# Substitutions in a minibinder against the mouse SCP2 domain

The target was the SCP2 domain of peroxisomal multifunctional enzyme type 2 from Mus musculus.

Target sequence: SALVFGEIGRRLKSVGREVVKKANAVFEWHITKGGTVAAKWTIDLKSGSGEVYQGPAKGSADVTIIISDEDFMEVVFGKLDPQKAFFSGRLKARGNIMLSQKLQMILKDYAKL

Starting binder sequence: SLSPEDEKELEDLLKRLKKRFEKLGMGKKFEKIVEKGKKMKPEDLLVEIMALALEYYKKHGLKMPPELEKQFEEDFKAVARLMAKLRRKAQ

The predicted pose of the binder on its target:
């Protein structure tokens, strides 16, 4: 999953202003392996041109998404529908789950992932 | 299967969602989804209902009024909890 977060960070250098305008939120990701959190990543799309960094949000997150590394990769590669992941319990969200679903649409349209 | 109390909660959630989609001009689409959903797994029905809410973003520049977004959040979280109960009882 780290390579995907890195790529998002690189794409924000060209499209970040538009993405921040549409998302206006901070997304904290808990990537799990074997049921335990293996990595945390933050996609901060609340100001400027956005930022992606490893670790928990430096301020408060608008949504925290909990997903296994395998399921995360399936969502990114279009093999697992994010809505289906949510209702099946494979993707869990604390906070505004509508933002978690909206983020997938934004990244598809603007960052061409 | 769901308990009578859980079935009532699901009915109430669907009624709230119906009214919300009607206010958005999407009531006919919602009714089509629910009618088709009578022959679907509950999970698949809910996926289509959430997809309809996400269609609002697509039509409105990826924007949704914050109060409306919160109402959808609360309803979909409640439905997800009922789905988790259903999965536990099926095991």
């Amino acid at each position: 999953s780290a390579l995907v977060f890195g790529e998002i960070g690189r794409r924000l250098k060209s499209v970040g202003r538009e993405v921040v305008k549409k998302a206006n939120a901070v997304f904290e990701w808990h990537i799990t392996k074997g049921g335990t959190v293996a990595a945390k990543w933050t996609i901060d799309l609340k100001s400027g041109s956005g930022e992606v960094y490893q670790g928990p949000a430096k301020g408060s997150a608008d949504v925290t998404i909990i997903i296994s590394d395998e399921d995360f990769m399936e969502v990114v590669f279009g093999k697992l529908d994010p809505q289906k992941a949510f209702f099946s319990g494979r993707l869990k969200a604390r906070g505004n789950i509508m933002l978690s679903q909206k983020l997938q649409m934004i990244l598809k349209d603007y960052a061409k992932l | 299967s769901l308990s009578p109390e859980d079935e009532k909660e699901l009915e109430d959630l669907l009624k709230r969602l119906k009214k919300r989609f009607e206010k958005l001009g999407m009531g006919k689409k919602f009714e089509k989804i629910v009618e088709k959903g009578k022959k679907m797994k509950p999970e698949d029905l809910l996926v289509e209902i959430m997809a309809l809410a996400l269609e609002y973003y697509k039509k409105h520049g990826l924007k949704m009024p914050p109060e409306l977004e919160k109402q959808f959040e609360e309803d979909f979280k409640a439905v997800a909890r009922l789905m988790a109960k259903l999965r536990r009882k099926a095991q």

All structures and outcomes described here were computed rather than measured, with each variant judged at its predicted binding interface.

## E69F and E73L

Introduced together into the starting binder, E69F and E73L were predicted to impair binding severely. Both glutamates lay on helix 4, where E69 hydrogen-bonded to target N96 and touched M98, and E73 rested against target N96 and I97. The variant could not be placed reliably on the target. Removing both polar groups beside target N96 may have been responsible, although the two effects could not be separated. The starting design remained the incumbent, the best design so far.

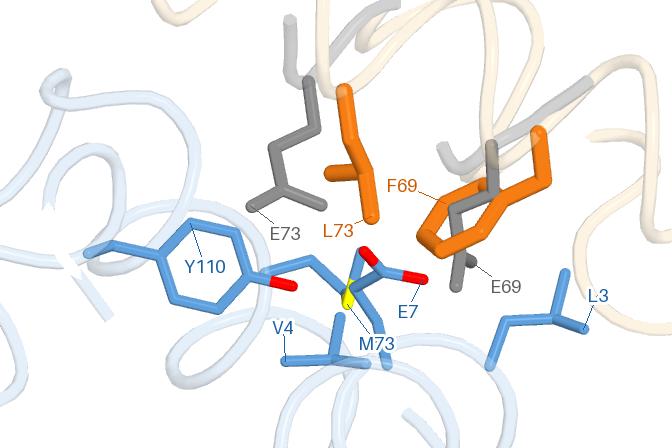
E69F and E73L, with the old binder laid onto the new pose, old side chains in gray, new ones in orange, and target L3, V4, E7, M73 and Y110 in blue. Only one of the repeated predictions is pictured each time, with dashes for its possible hydrogen bonds; the text follows the consensus of the predictions, so the two can differ.

## F76I

The F76I variant was predicted to bind far less tightly than the incumbent and was set aside. On helix 4, F76 had packed against target F87 and M98, and with isoleucine no dependable binding mode emerged. The shorter, branched side chain probably could not span these two hydrophobic residues as the ring had.

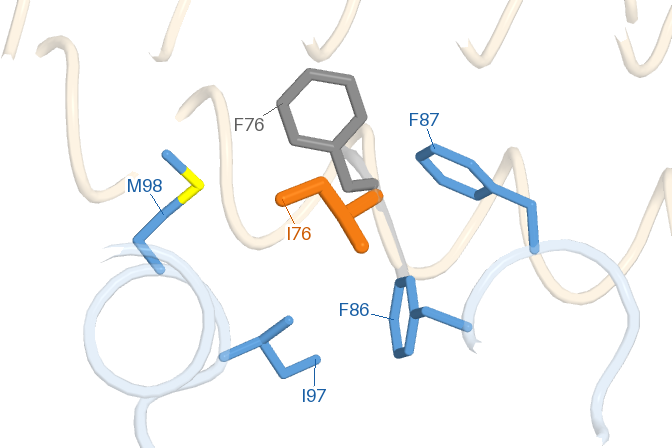
F76I with target F86, F87, I97 and M98.

## M50L and A53W

With M50L and A53W in helix 3, the binder was expected to bind much less strongly, and neither substitution was kept. Leucine retained the methionine's contacts with target Q83, F87 and Q101 but exchanged F86 for M98. Tryptophan pressed against target M98 and K102, where alanine had only grazed M98. Although some contacts formed elsewhere, others disappeared, including the backbone hydrogen bond from binder L62 to target K102. The bulky indole may have shifted the fit, but the leucine could also have contributed.

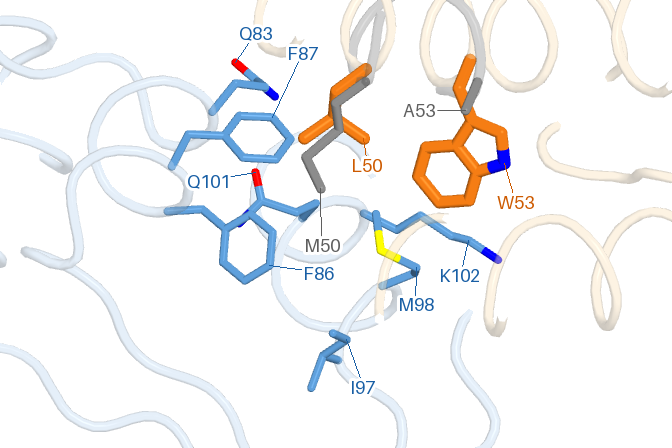
M50L and A53W with target Q83, F86, F87, M98, Q101 and K102.

## M64V

Introducing M64V greatly impaired predicted binding, so the incumbent stood. This binder loop residue had only brushed target M98, yet the valine variant had no reliable placement. So slight a contact did not explain so large a loss.

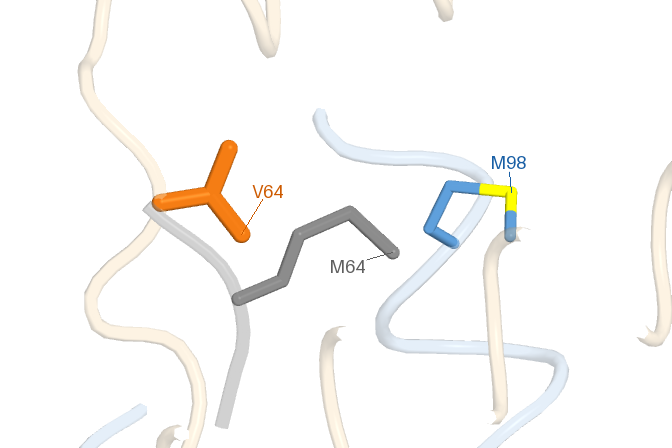
M64V with target M98.

## L54Q

The L54Q variant was modelled as binding about as tightly as the incumbent and was not adopted. On helix 3, leucine had lain against target Q83, Q101 and M105. Glutamine kept the M105 contact and hydrogen-bonded to Q101, while binder M50 lost touch with target Q83 and F86. The new polar bond plausibly offset the lost packing.

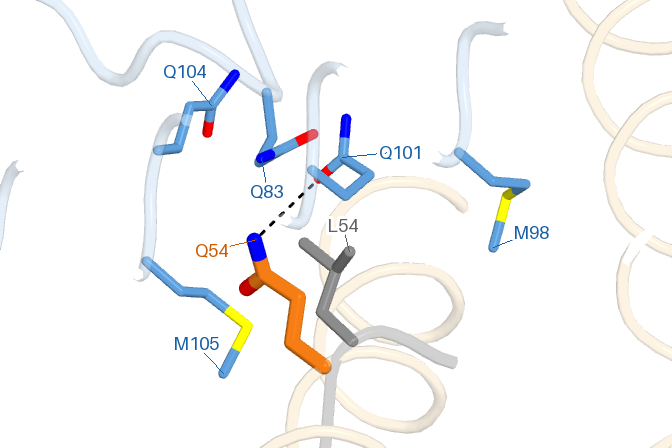
L54Q with target Q83, M98, Q101, Q104 and M105.

## E73N

Carrying E73N, the binder was expected to bind more strongly, and this variant became the incumbent. The helix 4 glutamate had merely rested on target N96 and I97. Asparagine hydrogen-bonded to target N96 and to the backbone of I97 and M98, and packed against N96 and M98. A shorter, uncharged polar side chain appeared to suit this spot, where a target loop ran into a helix.

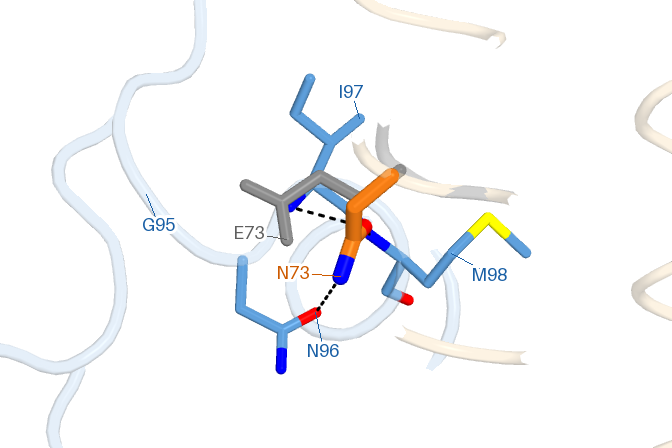
E73N with target G95, N96, I97 and M98.

## K77V

Placed in the new incumbent, K77V had no appreciable effect on predicted binding and was not retained. The helix 4 lysine had lain against target I97, which valine scarcely reached. That contact was apparently dispensable, or was offset by a new one between binder L62 and target K102.

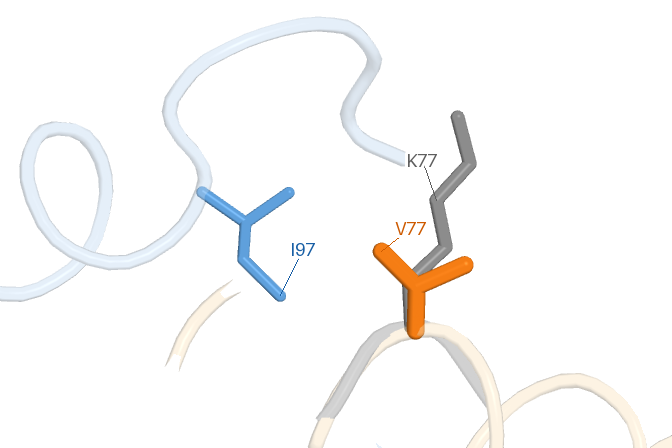
K77V with target I97.

## A80I

The A80I variant was computed to bind less tightly than the incumbent, so alanine stayed. From helix 4, alanine had touched target F86, whereas isoleucine touched both F86 and F87. The added contact did not account for the decline, though a β-branched side chain may have crowded the helix against these rings.

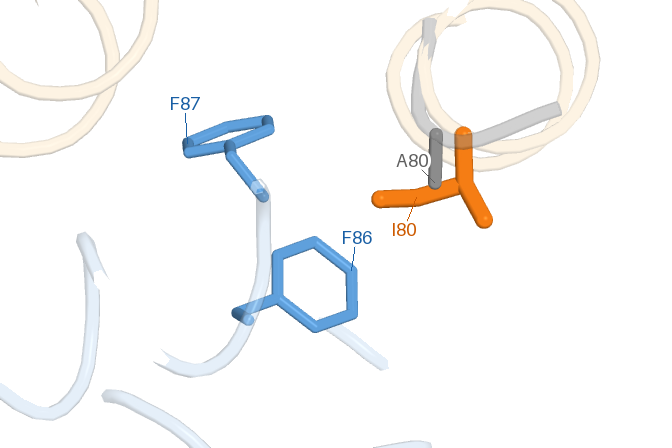
A80I with target F86 and F87.

## L46F

With L46F, the binder was predicted to bind more strongly, and the substitution joined E73N in the incumbent. Both side chains at this helix 3 position packed against target F87, but phenylalanine presumably offered the ring a broader, aromatic partner. Binder E43 also gained contact with target F87, binder N73 reached target I97, and binder E69 hydrogen-bonded to target N96.

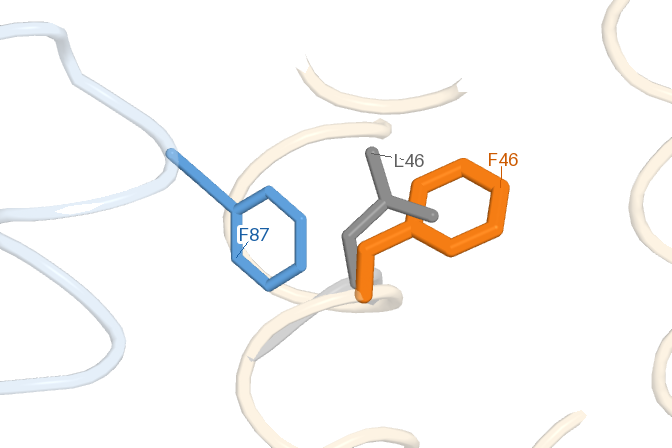
L46F with target F87.

## F46M

When introduced at the same position, F46M impaired modelled binding, and phenylalanine was kept. Methionine still reached target F87, while binder N73 lost its packing against target I97. Since both leucine and methionine ranked below phenylalanine, the preference seemed to be for a ring rather than for hydrophobicity alone.

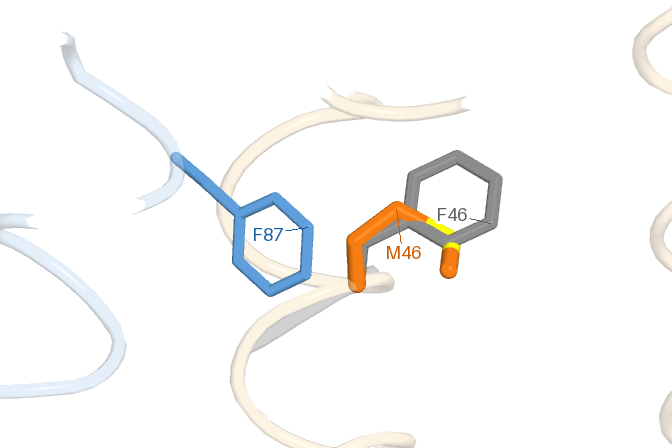
F46M with target F87.

## K58M

The K58M variant was predicted to bind about as tightly as the incumbent and was not taken forward. Lysine and methionine at this helix 3 position both leaned on target M105, suggesting that the contact relied on the nonpolar stem of lysine and did not need its charge.

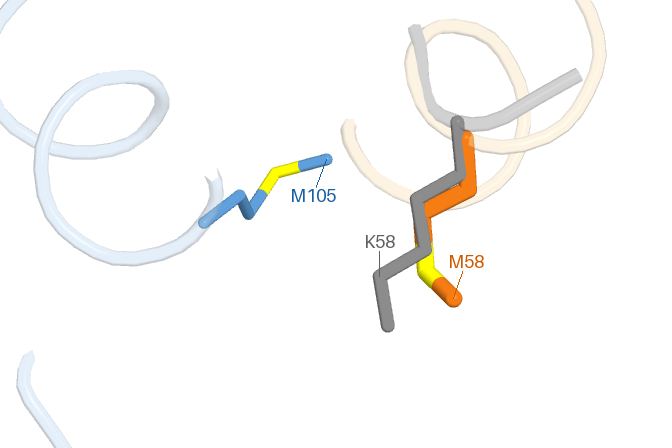
K58M with target M105.

## E43H

Given E43H, the binder was expected to bind about as strongly as before, leaving the incumbent in place. On helix 3, glutamate had formed a salt bridge with target K84 and a hydrogen bond to the S88 backbone. Histidine bonded to the K84 backbone instead and preserved the packing against target K84, F87 and S88. The salt bridge therefore appeared replaceable.

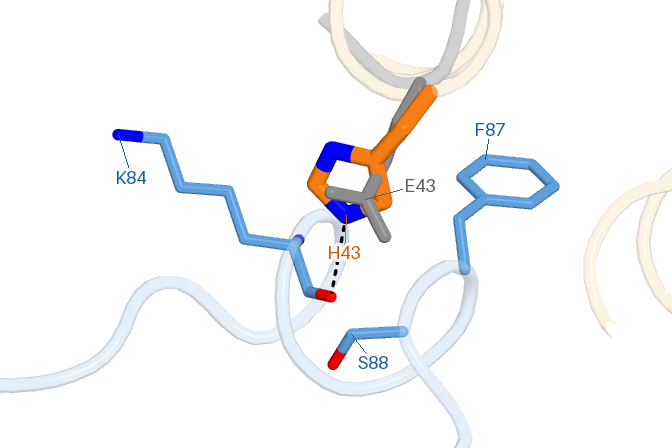
E43H with target K84, F87 and S88.

## E69S

Introducing E69S left predicted binding essentially unchanged, and glutamate was retained. Serine gave up the hydrogen bond to target N96 and the contact with M98, making no consistent contact of its own. Binder F72 also lost target M98, but binder M50 and L54 gained it, perhaps in compensation. This tolerance suggested that the earlier E69F and E73L result arose from something other than the simple loss of E69.

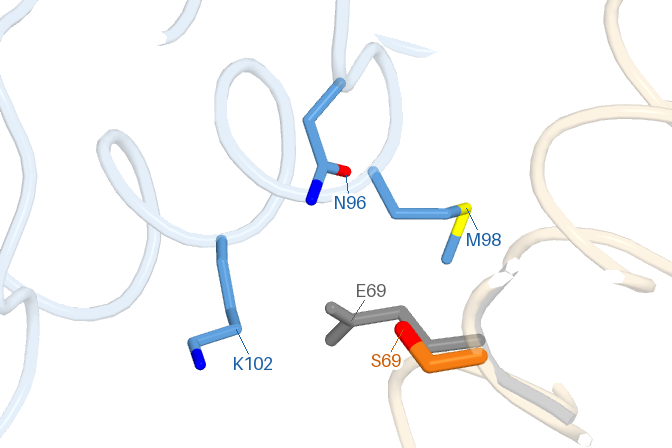
E69S with target N96, M98 and K102.

## E69N and N73H

The variant combining E69N and N73H was modelled as binding less tightly than the incumbent and was discarded. Binder N69 only skimmed target N96 and M98. Binder H73 hydrogen-bonded to the backbone of target G95 and I97 but no longer engaged N96 or M98, and binder E43 lost its contacts with target F87 and S88. As serine had been tolerated at position 69, the larger histidine was the likelier cause, although it was not tested alone.

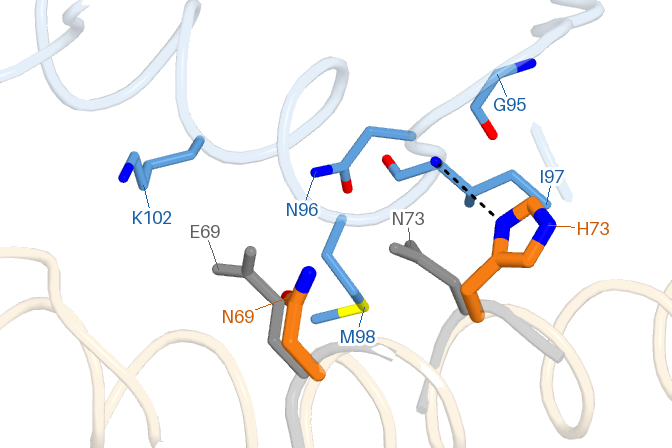
E69N and N73H with target G95, N96, I97, M98 and K102.

## N73T

With N73T, the binder was expected to bind roughly as strongly as the incumbent, which kept its asparagine. Threonine preserved the hydrogen bond to target N96 and the packing against I97, but not the backbone bonds or the M98 contact. A compact, neutral polar side chain thus seemed to matter more than those particular bonds.

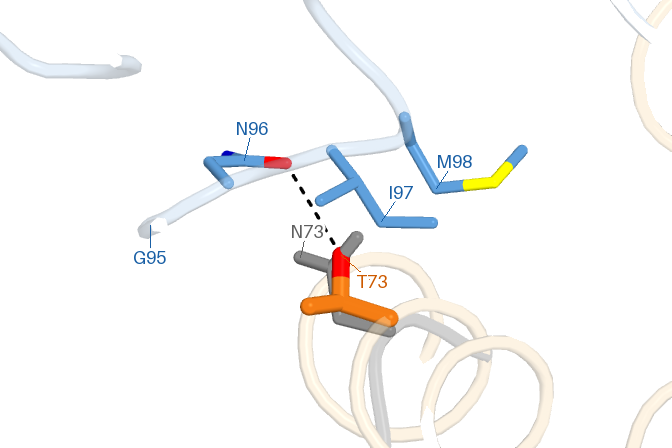
N73T with target G95, N96, I97 and M98.

## K77M and V79G

Introduced together into helix 4, K77M and V79G improved predicted binding, and both entered the incumbent. Methionine gave up the hydrogen bond that lysine had made to the target G95 backbone, kept the I97 contact and extended to F86. Glycine lost most of valine's contact with target F87, which binder V47 now touched. A long nonpolar side chain bridging target F86 and I97 would explain why the shorter K77V had brought no gain, but neither substitution was isolated, so the credit belonged to the pair.

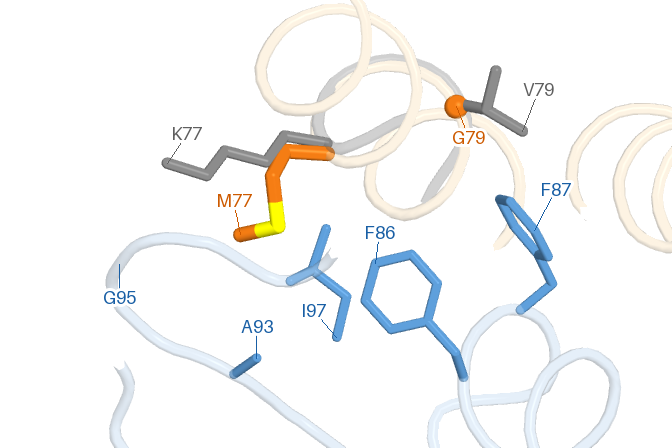
K77M and V79G with target F86, F87, A93, G95 and I97.

## V47Y

The V47Y variant was computed to bind less tightly than the incumbent and was not kept. On helix 3, valine had contacted target Q83, K84 and F87. Tyrosine retained the first two and hydrogen-bonded to target D81, but left F87. The polar bond apparently did not repay the loss of valine's close hydrophobic fit, even though binder M83 gained contact with target F87.

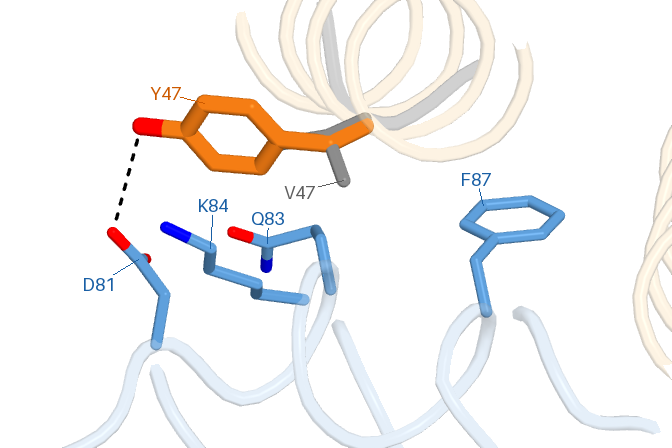
V47Y with target D81, Q83, K84 and F87.

## L46F, E73N, K77M and V79G combined

The best design carried these four substitutions. It ranked far above the start, and its interface was predicted with confidence.

Final binder sequence: SLSPEDEKELEDLLKRLKKRFEKLGMGKKFEKIVEKGKKMKPEDLFVEIMALALEYYKKHGLKMPPELEKQFNEDFMAGARLMAKLRRKAQ

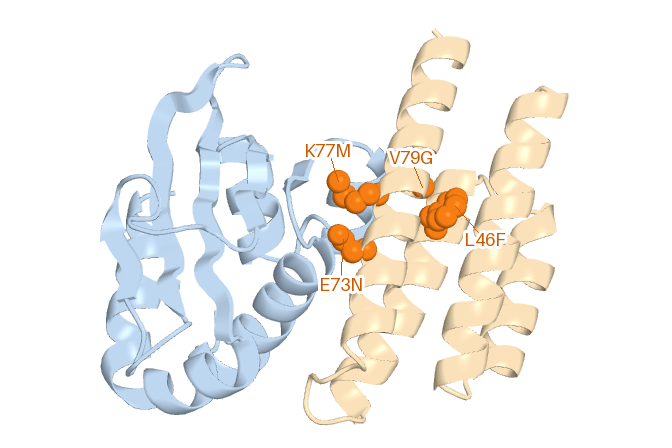
The whole final complex, with the target in pale blue, the binder in pale orange, and side chains that differ from the start as orange spheres.

The predictions favored a binder that enclosed target F86 and F87 and reached across to I97 and M98 with hydrophobic side chains. On the binder, this meant phenylalanines at 46 and 76, a compact valine at 47, a small alanine at 80, and methionine at 77 paired with glycine at 79. Binder M50 touched both target rings, though it was never varied alone. Facing target G95 to M98, binder position 73 did best with asparagine or threonine. Its exact hydrogen bonds varied, and in the final model they ran to the backbone of target G95 and I97.

Binder positions 43, 54, 58 and 69 each tolerated a change in chemistry, while Y57, L62, F72 and R87 made contacts that went untested. The predictions disfavored aliphatic replacements for the rings at 46 and 76, added bulk at 47 or 80, and valine at loop position 64, as well as the pairs M50L with A53W, E69F with E73L, and E69N with N73H.